# Designing a minibinder against the RelE toxin

A tyrosine on a short helix stands out among the lysines and arginines of this binding site. It belongs to the target, RelE from Balneolaceae, the mRNA-degrading toxin of the RelBE toxin-antitoxin system. All structures and binding effects here are computed estimates that await experimental confirmation.

Target sequence: MKIIYAISFKKDLSKINDRNTRQQIKRAIQKAKKVDDFKKITNIKSIKGEKNAFRLRAGDYRIGLYLHEDTLELVRVAHRKDIYRLFP

Starting minibinder, 94 residues: EVTVDVTVTEENGVYTVTVTFRYGDIVRNVTTVVPDDDVPDLAVKEENFKALVMKDEDDPNLIRIVLKQKTDDGEIVVDVTYDLETNTYTVDVQ

Computed backbone of the complex, before any changes:
Amino acid sequence: MKIIYAISFKKDLSKINDRNTRQQIKRAIQKAKKVDDFKKITNIKSIKGEKNAFRLRAGDYRIGLYLHEDTLELVRVAHRKDIYRLFP
Amino acid sequence: EVTVDVTVTEENGVYTVTVTFRYGDIVRNVTTVVPDDDVPDLAVKEENFKALVMKDEDDPNLIRIVLKQKTDDGEIVVDVTYDLETNTYTVDVQ
Repeated sequence: MKIIYAISFKKDLSKINDRNTRQQIKRAIQKAKKVDDFKKITNIKSIKGEKNAFRLRAGDYRIGLYLHEDTLELVRVAHRKDIYRLFP
Repeated sequence: EVTVDVTVTEENGVYTVTVTFRYGDIVRNVTTVVPDDDVPDLAVKEENFKALVMKDEDDPNLIRIVLKQKTDDGEIVVDVTYDLETNTYTVDVQ
């Protein structure tokens, strides 16, 4: 899958300093990158009521994203307690 | 300045949450069915107001409601956690 990183995602990520957390986020993105079909992505759930909106699990963190044909736009990343204040 | 009132009713295993949000002249009443899983539901989507409802990922007795209200001075975020076992809730306003 192709990946686009929104400015908001890069800003969110810059605030996360824990090495283990950053590695878990990186691994989740790399796993999504390596598959050729969105349906093969594991640990992902839709957001009801928001077209093409999904959240991807990375340990205790969540990545808010939109699906555009064959591209994942990563918009926000935060702890699972905080992600829904930011996304969608 | 911000007030939030939450009630939950139950009928045949289906929970309905009612949230009243007040900020100055802005009054929002949200009534919606609580999802029976942890999949978030954007129950209200308006130009200046959103309401998201879900069960907690780890504890099915916790309902989470997130309200976002746009104002001239920015966005107010209200984050409610309602405990179905105790019928108590917490409110975090940002």

In the starting model, binder Pro40, Leu52 and Met54 rest against that tyrosine, Tyr84, while Pro40 and Leu42 form backbone hydrogen bonds with target Lys48. Acidic binder side chains pair with the surrounding positive charges. Each step alters the working design, the best binder so far, and is compared with it. All changes are in the binder and are discarded unless said to carry forward.

1. True or false: serine in place of Pro40 and tyrosine in place of Asp58 would cost the binder some predicted binding. True, and the loss is large. Pro40 lies against target Ile47 and Tyr84, and Asp58 forms a salt bridge with target Arg80. The variant cannot be placed reliably, so lost nonpolar contact and lost charge both remain possible causes.

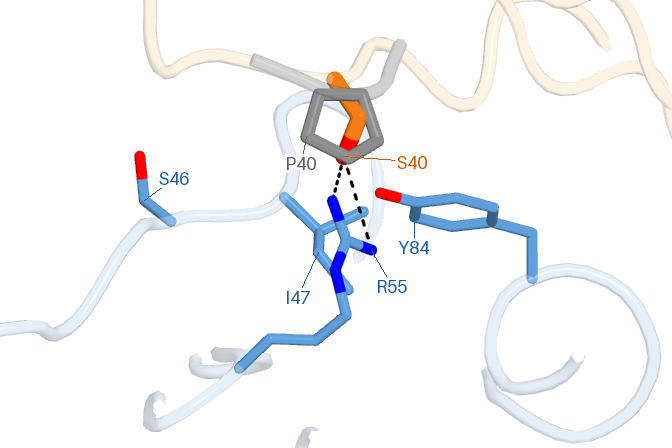
Serine in place of Pro40, with the old side chain gray, the new one orange, and target Ser46, Ile47, Arg55 and Tyr84 blue. These views use one predicted model apiece and draw its polar contacts as dashes; the discussion ignores those that don't recur across predictions.

2. Claim: with glutamine in place of Lys50 and tryptophan in place of Arg64, predicted binding stays about equal. True or false? False; it is far worse. Lys50 only grazes target Pro88, whereas Arg64 lies against target Lys81 and hydrogen-bonds to its backbone. No dependable complex emerges. A rigid ring may be unable to reproduce arginine's bond, though neither change is tested alone.

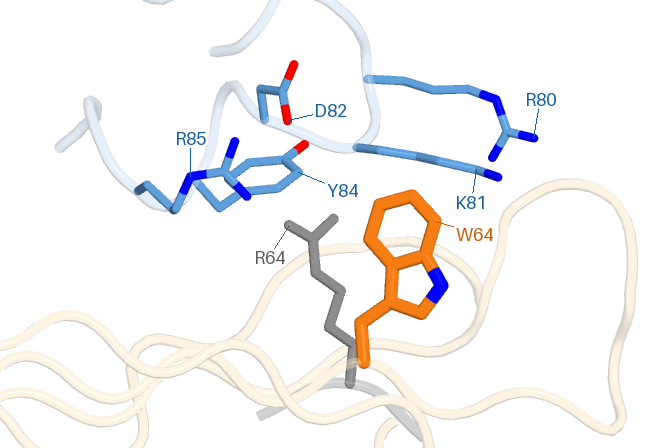
Tryptophan in place of Arg64, with target Arg80, Lys81 and Arg85.

3. True or false: threonine in place of Asp38, tyrosine in place of Val39, arginine in place of Met54 and leucine in place of Glu57 make a weaker predicted binder. True, much weaker. The original residues meet target Lys45, Lys48, Tyr84 and an arginine cluster (Arg55, Arg57, Arg62), respectively. The variant's position is uncertain, but removing acids and adding arginine plausibly suits this positive surface poorly.

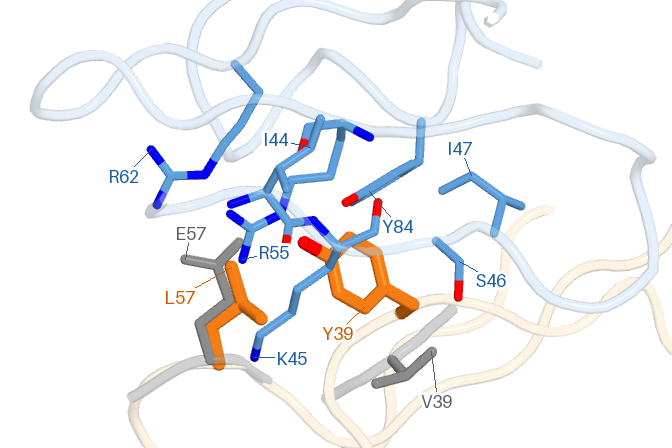
Leucine in place of Glu57 and tyrosine in place of Val39, overlaid on the earlier pose, with target Lys45, Arg55 and Arg62.

4. What happens to binding with phenylalanine in place of Lys45 and methionine in place of Leu52? It is predicted to go down. Binder Lys45 pairs with target Glu50, and Leu52 touches target Tyr84. Phenylalanine cannot form a salt bridge and methionine is more flexible than leucine, but without a trustworthy model of the complex, the cause stays open.

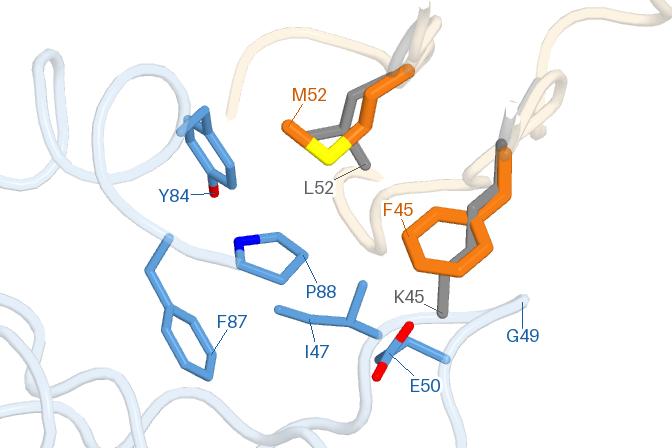
Methionine in place of Leu52 and phenylalanine in place of Lys45, with target Glu50, Tyr84 and Pro88.

5. Gain, loss or no change from glycine in place of Asp38 and serine in place of Val39? A predicted gain. Gly38 gives up the salt bridge to target Lys45, Ser39 keeps the contact with target Lys48, and binder Asp37 gains a salt bridge to that same Lys48. The smaller residues may let the loop settle differently. Both changes carry forward.

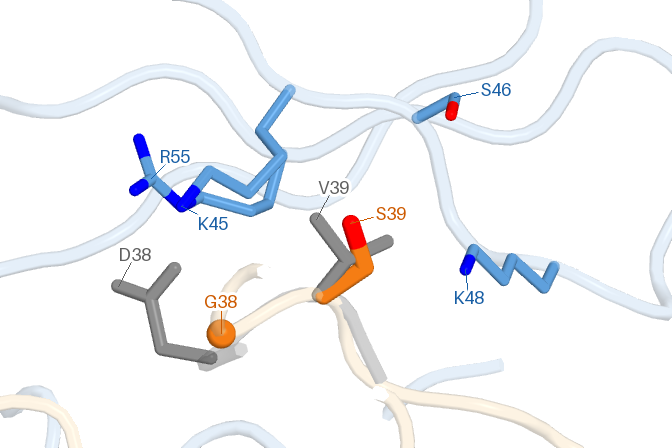
Serine in place of Val39 and glycine in place of Asp38, with target Lys45, Ser46 and Lys48.

6. Are glutamine in place of Pro40, alanine in place of Lys45 and tryptophan in place of Asp58 likely to strengthen binding? No, predicted binding falls sharply. The changes remove the proline beside target Ile47 and Tyr84, along with the charged partners of target Glu50 and Arg80. The new contacts cannot be established. As in step 1, binder positions 40 and 58 change together, so their effects are inseparable.

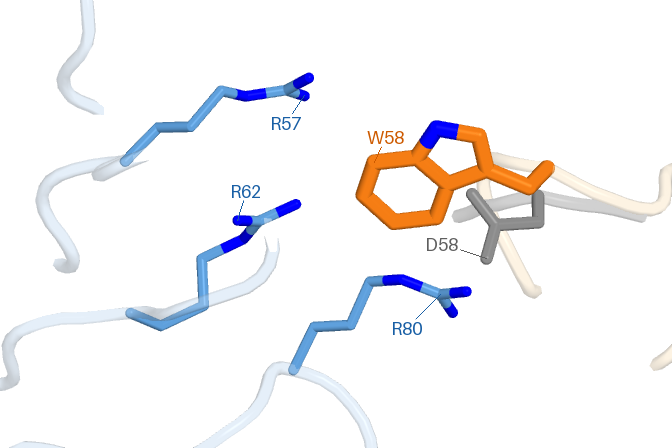
Tryptophan in place of Asp58, overlaid on the earlier pose, with target Arg57, Arg62 and Arg80.

7. True or false: glutamate in place of each of Asp41, Lys50 and Asp58 would cost some predicted binding. True, it declines. Binder Glu41 still touches target Lys48, but position 50 loses its hydrogen bond to the backbone of target Pro88, and binder Leu42 leaves target Gly49 and Pro88. Glu58 keeps the bridge to target Arg80 yet approaches target Asp60, which may repel it. Even on a positive surface, the placement of an acid appears to matter.

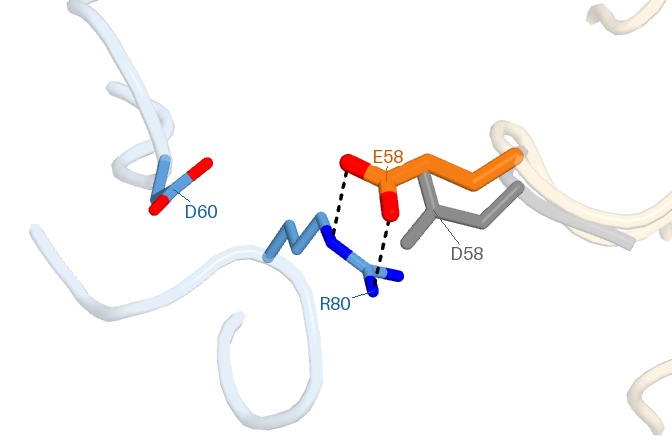
Glutamate in place of Asp58, with target Asp60 and Arg80.

8. Claim: a variant with alanine in place of Pro40, phenylalanine in place of Leu52, lysine in place of Arg64 and methionine in place of Gln94 about equals the working design. True or false? False; it is predicted to bind far worse. Pro40 and Leu52 both meet target Tyr84, Arg64 bonds to the backbone of target Lys81, and Gln94 skims target Arg85. The fit around the tyrosine may suffer, but the modelled arrangement is too uncertain to tell.

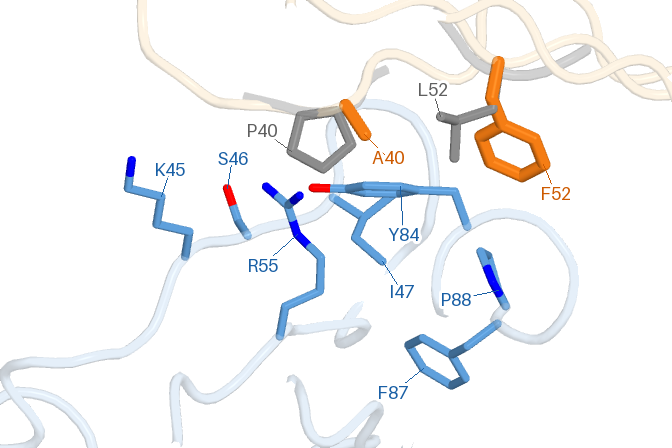
Alanine in place of Pro40 and phenylalanine in place of Leu52, with target Ile47, Tyr84 and Phe87.

9. True or false: asparagine in place of Thr18, aspartate in place of Asn29, arginine in place of Asp41 and isoleucine in place of Leu67 make a weaker predicted binder. False, it becomes stronger. Only position 41 steadily touches the target, lying against Lys48 before and after. Binder Val66 gains contact with target Arg85, while binder Leu42 loses target Gly49. These contacts do not clearly explain the gain. All four changes carry forward.

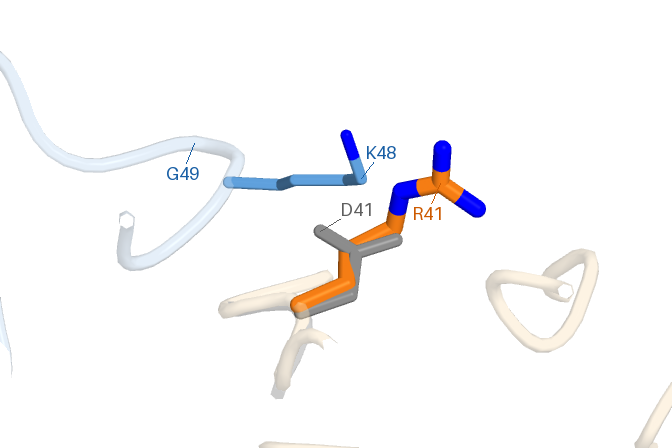
Arginine in place of Asp41, with target Lys48 and Gly49.

10. What happens to binding with methionine in place of Gly38, glutamate in place of Ser39, phenylalanine in place of Leu52 and tyrosine in place of Asp79? It is expected to drop steeply. Gly38 and Ser39 sit by target Lys45 and Lys48, Leu52 meets target Tyr84, and Asp79 pairs with target Arg85. The variant finds no convincing placement; added bulk, the missing Asp79 charge or both could be responsible.

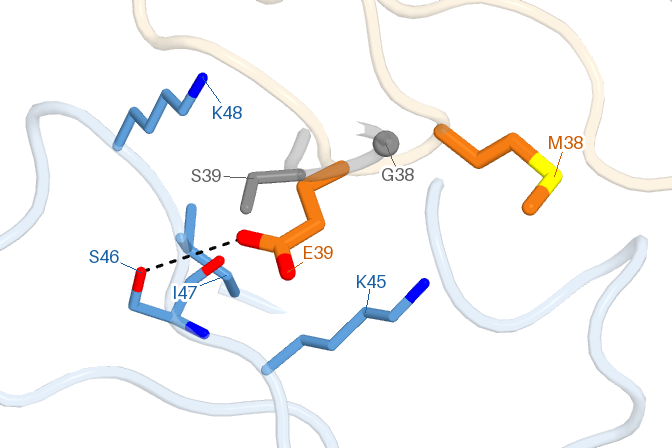
Glutamate in place of Ser39 and methionine in place of Gly38, with target Lys45, Ile47 and Lys48.

11. Gain, loss or no change from valine in place of Gly38, tyrosine in place of Ser39 and tryptophan in place of Arg41? A large predicted loss. Both rings keep contact with target Lys48, and Tyr39 also reaches target Lys45, while Val38 has no steady partner. Binder Pro35 leaves target Lys48, binder Leu42 trades target Pro88 for Gly49, and binder Lys68 gains a bond to the Pro88 backbone. Bulk may distort the loop, though these mixed shifts settle little.

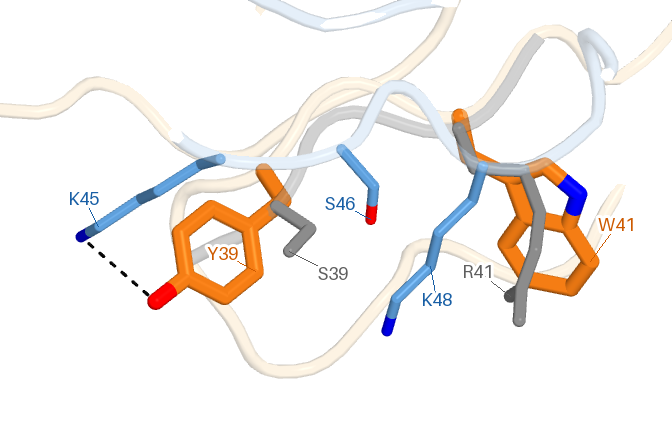
Tyrosine in place of Ser39 and tryptophan in place of Arg41, with target Lys45, Ser46 and Lys48.

12. Are tryptophan in place of Glu57 and proline in place of Arg64 likely to strengthen binding? No, they are predicted to weaken it greatly. Glu57 pairs with target Arg55 and Arg62, and Arg64 bonds to the backbone of target Lys81. The variant's bound structure is unresolved, but tryptophan has no charge, and proline donates no hydrogen bond and may disrupt its strand.

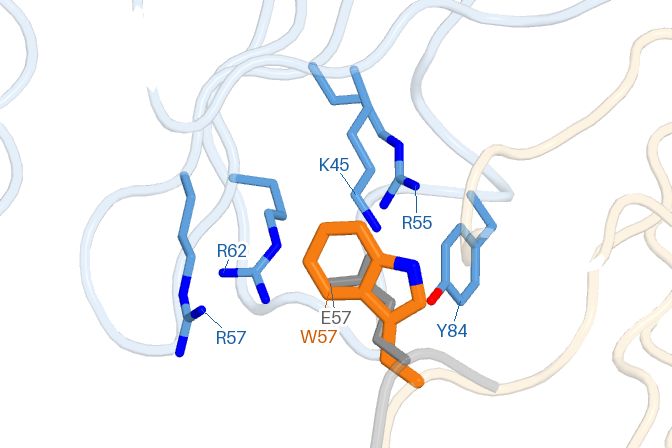
Tryptophan in place of Glu57, with target Arg55, Arg57 and Arg62.

13. True or false: valine in place of Asp37 and alanine in place of Gly38 would cost some predicted binding. True, a great deal. Asp37 supplies the salt bridge to target Lys48 that appears in step 5, while Gly38 only brushes target Lys45. With no reliable complex to inspect, the missing charge and a less flexible loop are both plausible explanations.

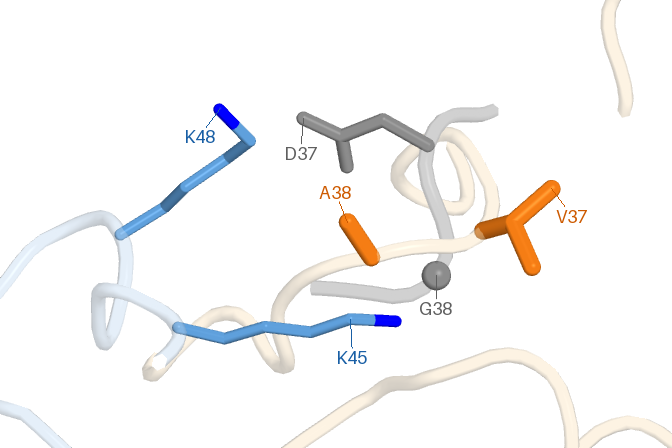
Valine in place of Asp37 and alanine in place of Gly38, overlaid on the earlier pose, with target Lys45 and Lys48.

14. Claim: with valine in place of Ala43, glycine in place of Glu47 and aspartate in place of Pro60, predicted binding stays about equal. True or false? False; it improves. None of these positions steadily touches the target before or after. Binder Lys68 gains a hydrogen bond to the backbone of target Pro88, while binder Lys45 loses its bridge to target Glu50. The benefit may be indirect, and the contacts leave it unexplained. All three changes carry forward.

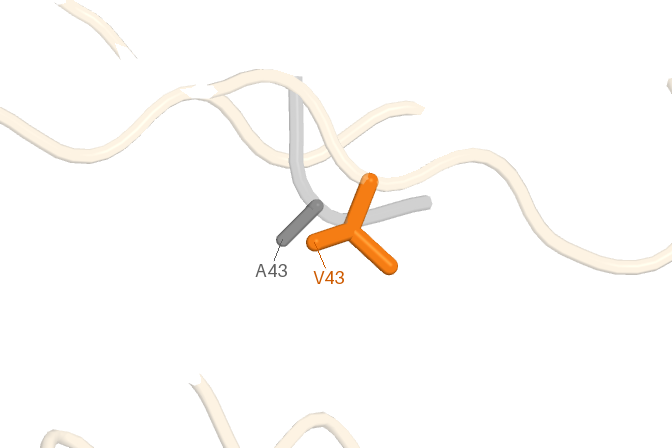
Valine in place of Ala43, with no target residue near enough to draw.

15. True or false: phenylalanine in place of Ser39, glutamine in place of both Glu57 and Arg64, and proline in place of Val77 make a weaker predicted binder. True, far weaker. Ser39 touches target Lys48, Glu57 pairs with target Arg62, Arg64 bonds to the target backbone at Arg80 and Lys81, and Val77 meets target Arg85. No clear binding geometry results, and the changes are too widespread to blame any one.

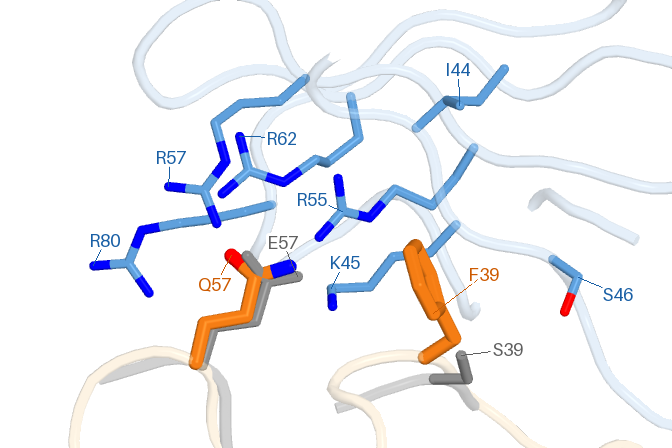
Phenylalanine in place of Ser39 and glutamine in place of Glu57, overlaid on the earlier pose, with target Lys45, Arg55 and Arg62.

16. What happens to binding with arginine in place of Leu52 and glutamine in place of Glu57? It is computed to fall a long way. A nonpolar neighbour of target Tyr84 becomes charged, and the partner of target Arg62 becomes neutral. Where the variant sits is unclear, but as in step 3, a more positive binder face probably matches the target's arginines poorly.

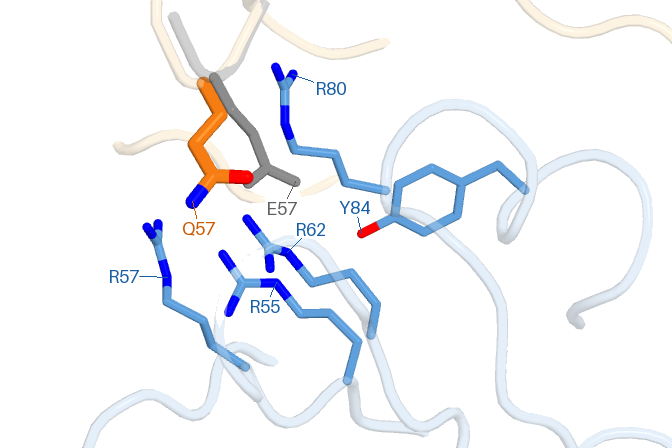
Glutamine in place of Glu57, overlaid on the earlier pose, with target Arg55, Arg62 and Tyr84.

17. Gain, loss or no change from threonine in place of both Ser39 and Asp79? A large predicted loss. Thr39 still touches target Lys48, but binder Pro35 and Asp37 lose their contacts with it, and binder Arg41 brings a like charge close. Thr79 gives up the salt bridge to target Arg85, although binder Gln94 gains a hydrogen bond there. Either the disturbed loop or the missing acid could account for the drop.

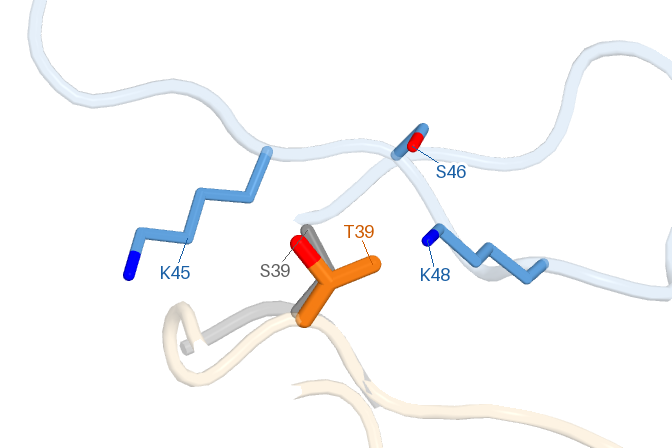
Threonine in place of Ser39, with target Lys45, Ser46 and Lys48.

18. Is tyrosine in place of both Gly38 and Asp58 likely to strengthen binding? No, it is predicted to weaken it. Position 38 still hardly reaches target Lys45. Tyr58 exchanges the salt bridge with target Arg80 for simple contact and a hydrogen bond to target Arg57. Binder Asp56 takes over the bridge, which may cushion the loss.

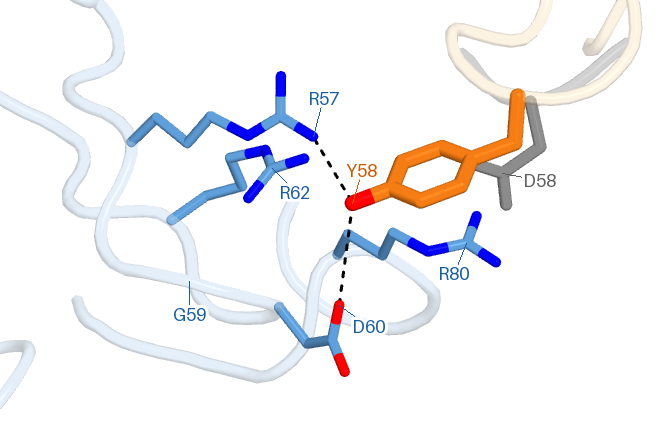
Tyrosine in place of Asp58, with target Arg57, Arg62 and Arg80.

19. True or false: lysine in place of Arg41 and aspartate in place of Glu57 would cost some predicted binding. True, it decreases. Lys41 keeps the contact with target Lys48, and Asp57 pairs with target Arg55 as well as the existing partner, Arg62. The contacts do not explain the decline, which comes despite both charges being preserved.

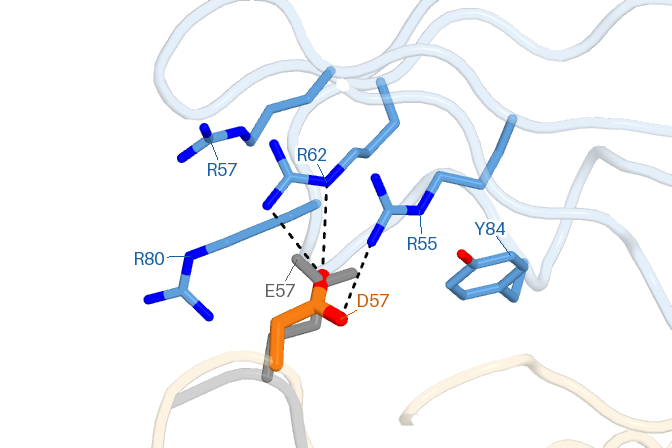
Aspartate in place of Glu57, with target Arg55, Arg57 and Arg62.

The best design overall comes from step 14 and is predicted to bind far better than the start, with a confidently modelled interface. It carries Gly38 and Ser39 from step 5; Asn18, Asp29, Arg41 and Ile67 from step 9; and Val43, Gly47 and Asp60 from step 14.

Final sequence: EVTVDVTVTEENGVYTVNVTFRYGDIVRDVTTVVPDDGSPRLVVKEGNFKALVMKDEDDDNLIRIVIKQKTDDGEIVVDVTYDLETNTYTVDVQ

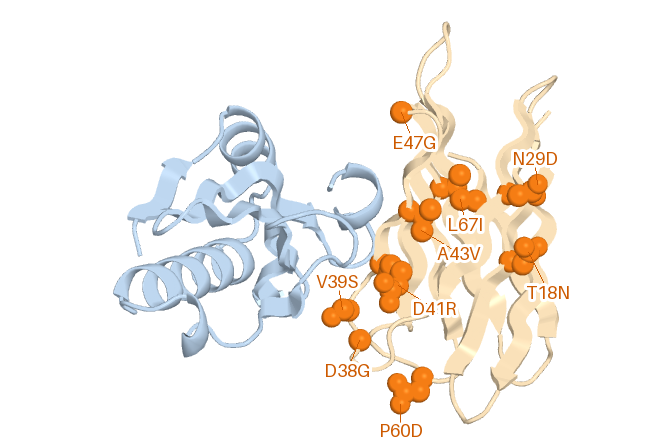
The whole final complex, with the target pale blue, the binder pale orange and side chains that differ from the start as orange spheres.

What does this target want from a binder? Every step combines changes, so preferences at single positions are inferences. The predictions favor nonpolar Pro40, Leu52 and Met54 around target Tyr84, with the backbones of Pro40 and Leu42 bonded to target Lys48. Around that centre they favor well-placed acids: Asp37 for target Lys48, Glu57 for target Arg62, Asp58 for target Arg80 and Asp79 for target Arg85, against which binder Val66 and Val77 also rest. Long hydrogen-bond donors, binder Lys50, Arg64 and Lys68, reach the target's backbone, and the binder loop fares best with small Gly38 and Ser39.

The predictions disfavor combinations that enlarge those loop residues, neutralize those acids, put an aromatic ring or positive charge at binder position 52, replace Pro40 or Arg64, or introduce proline into the contacting strands.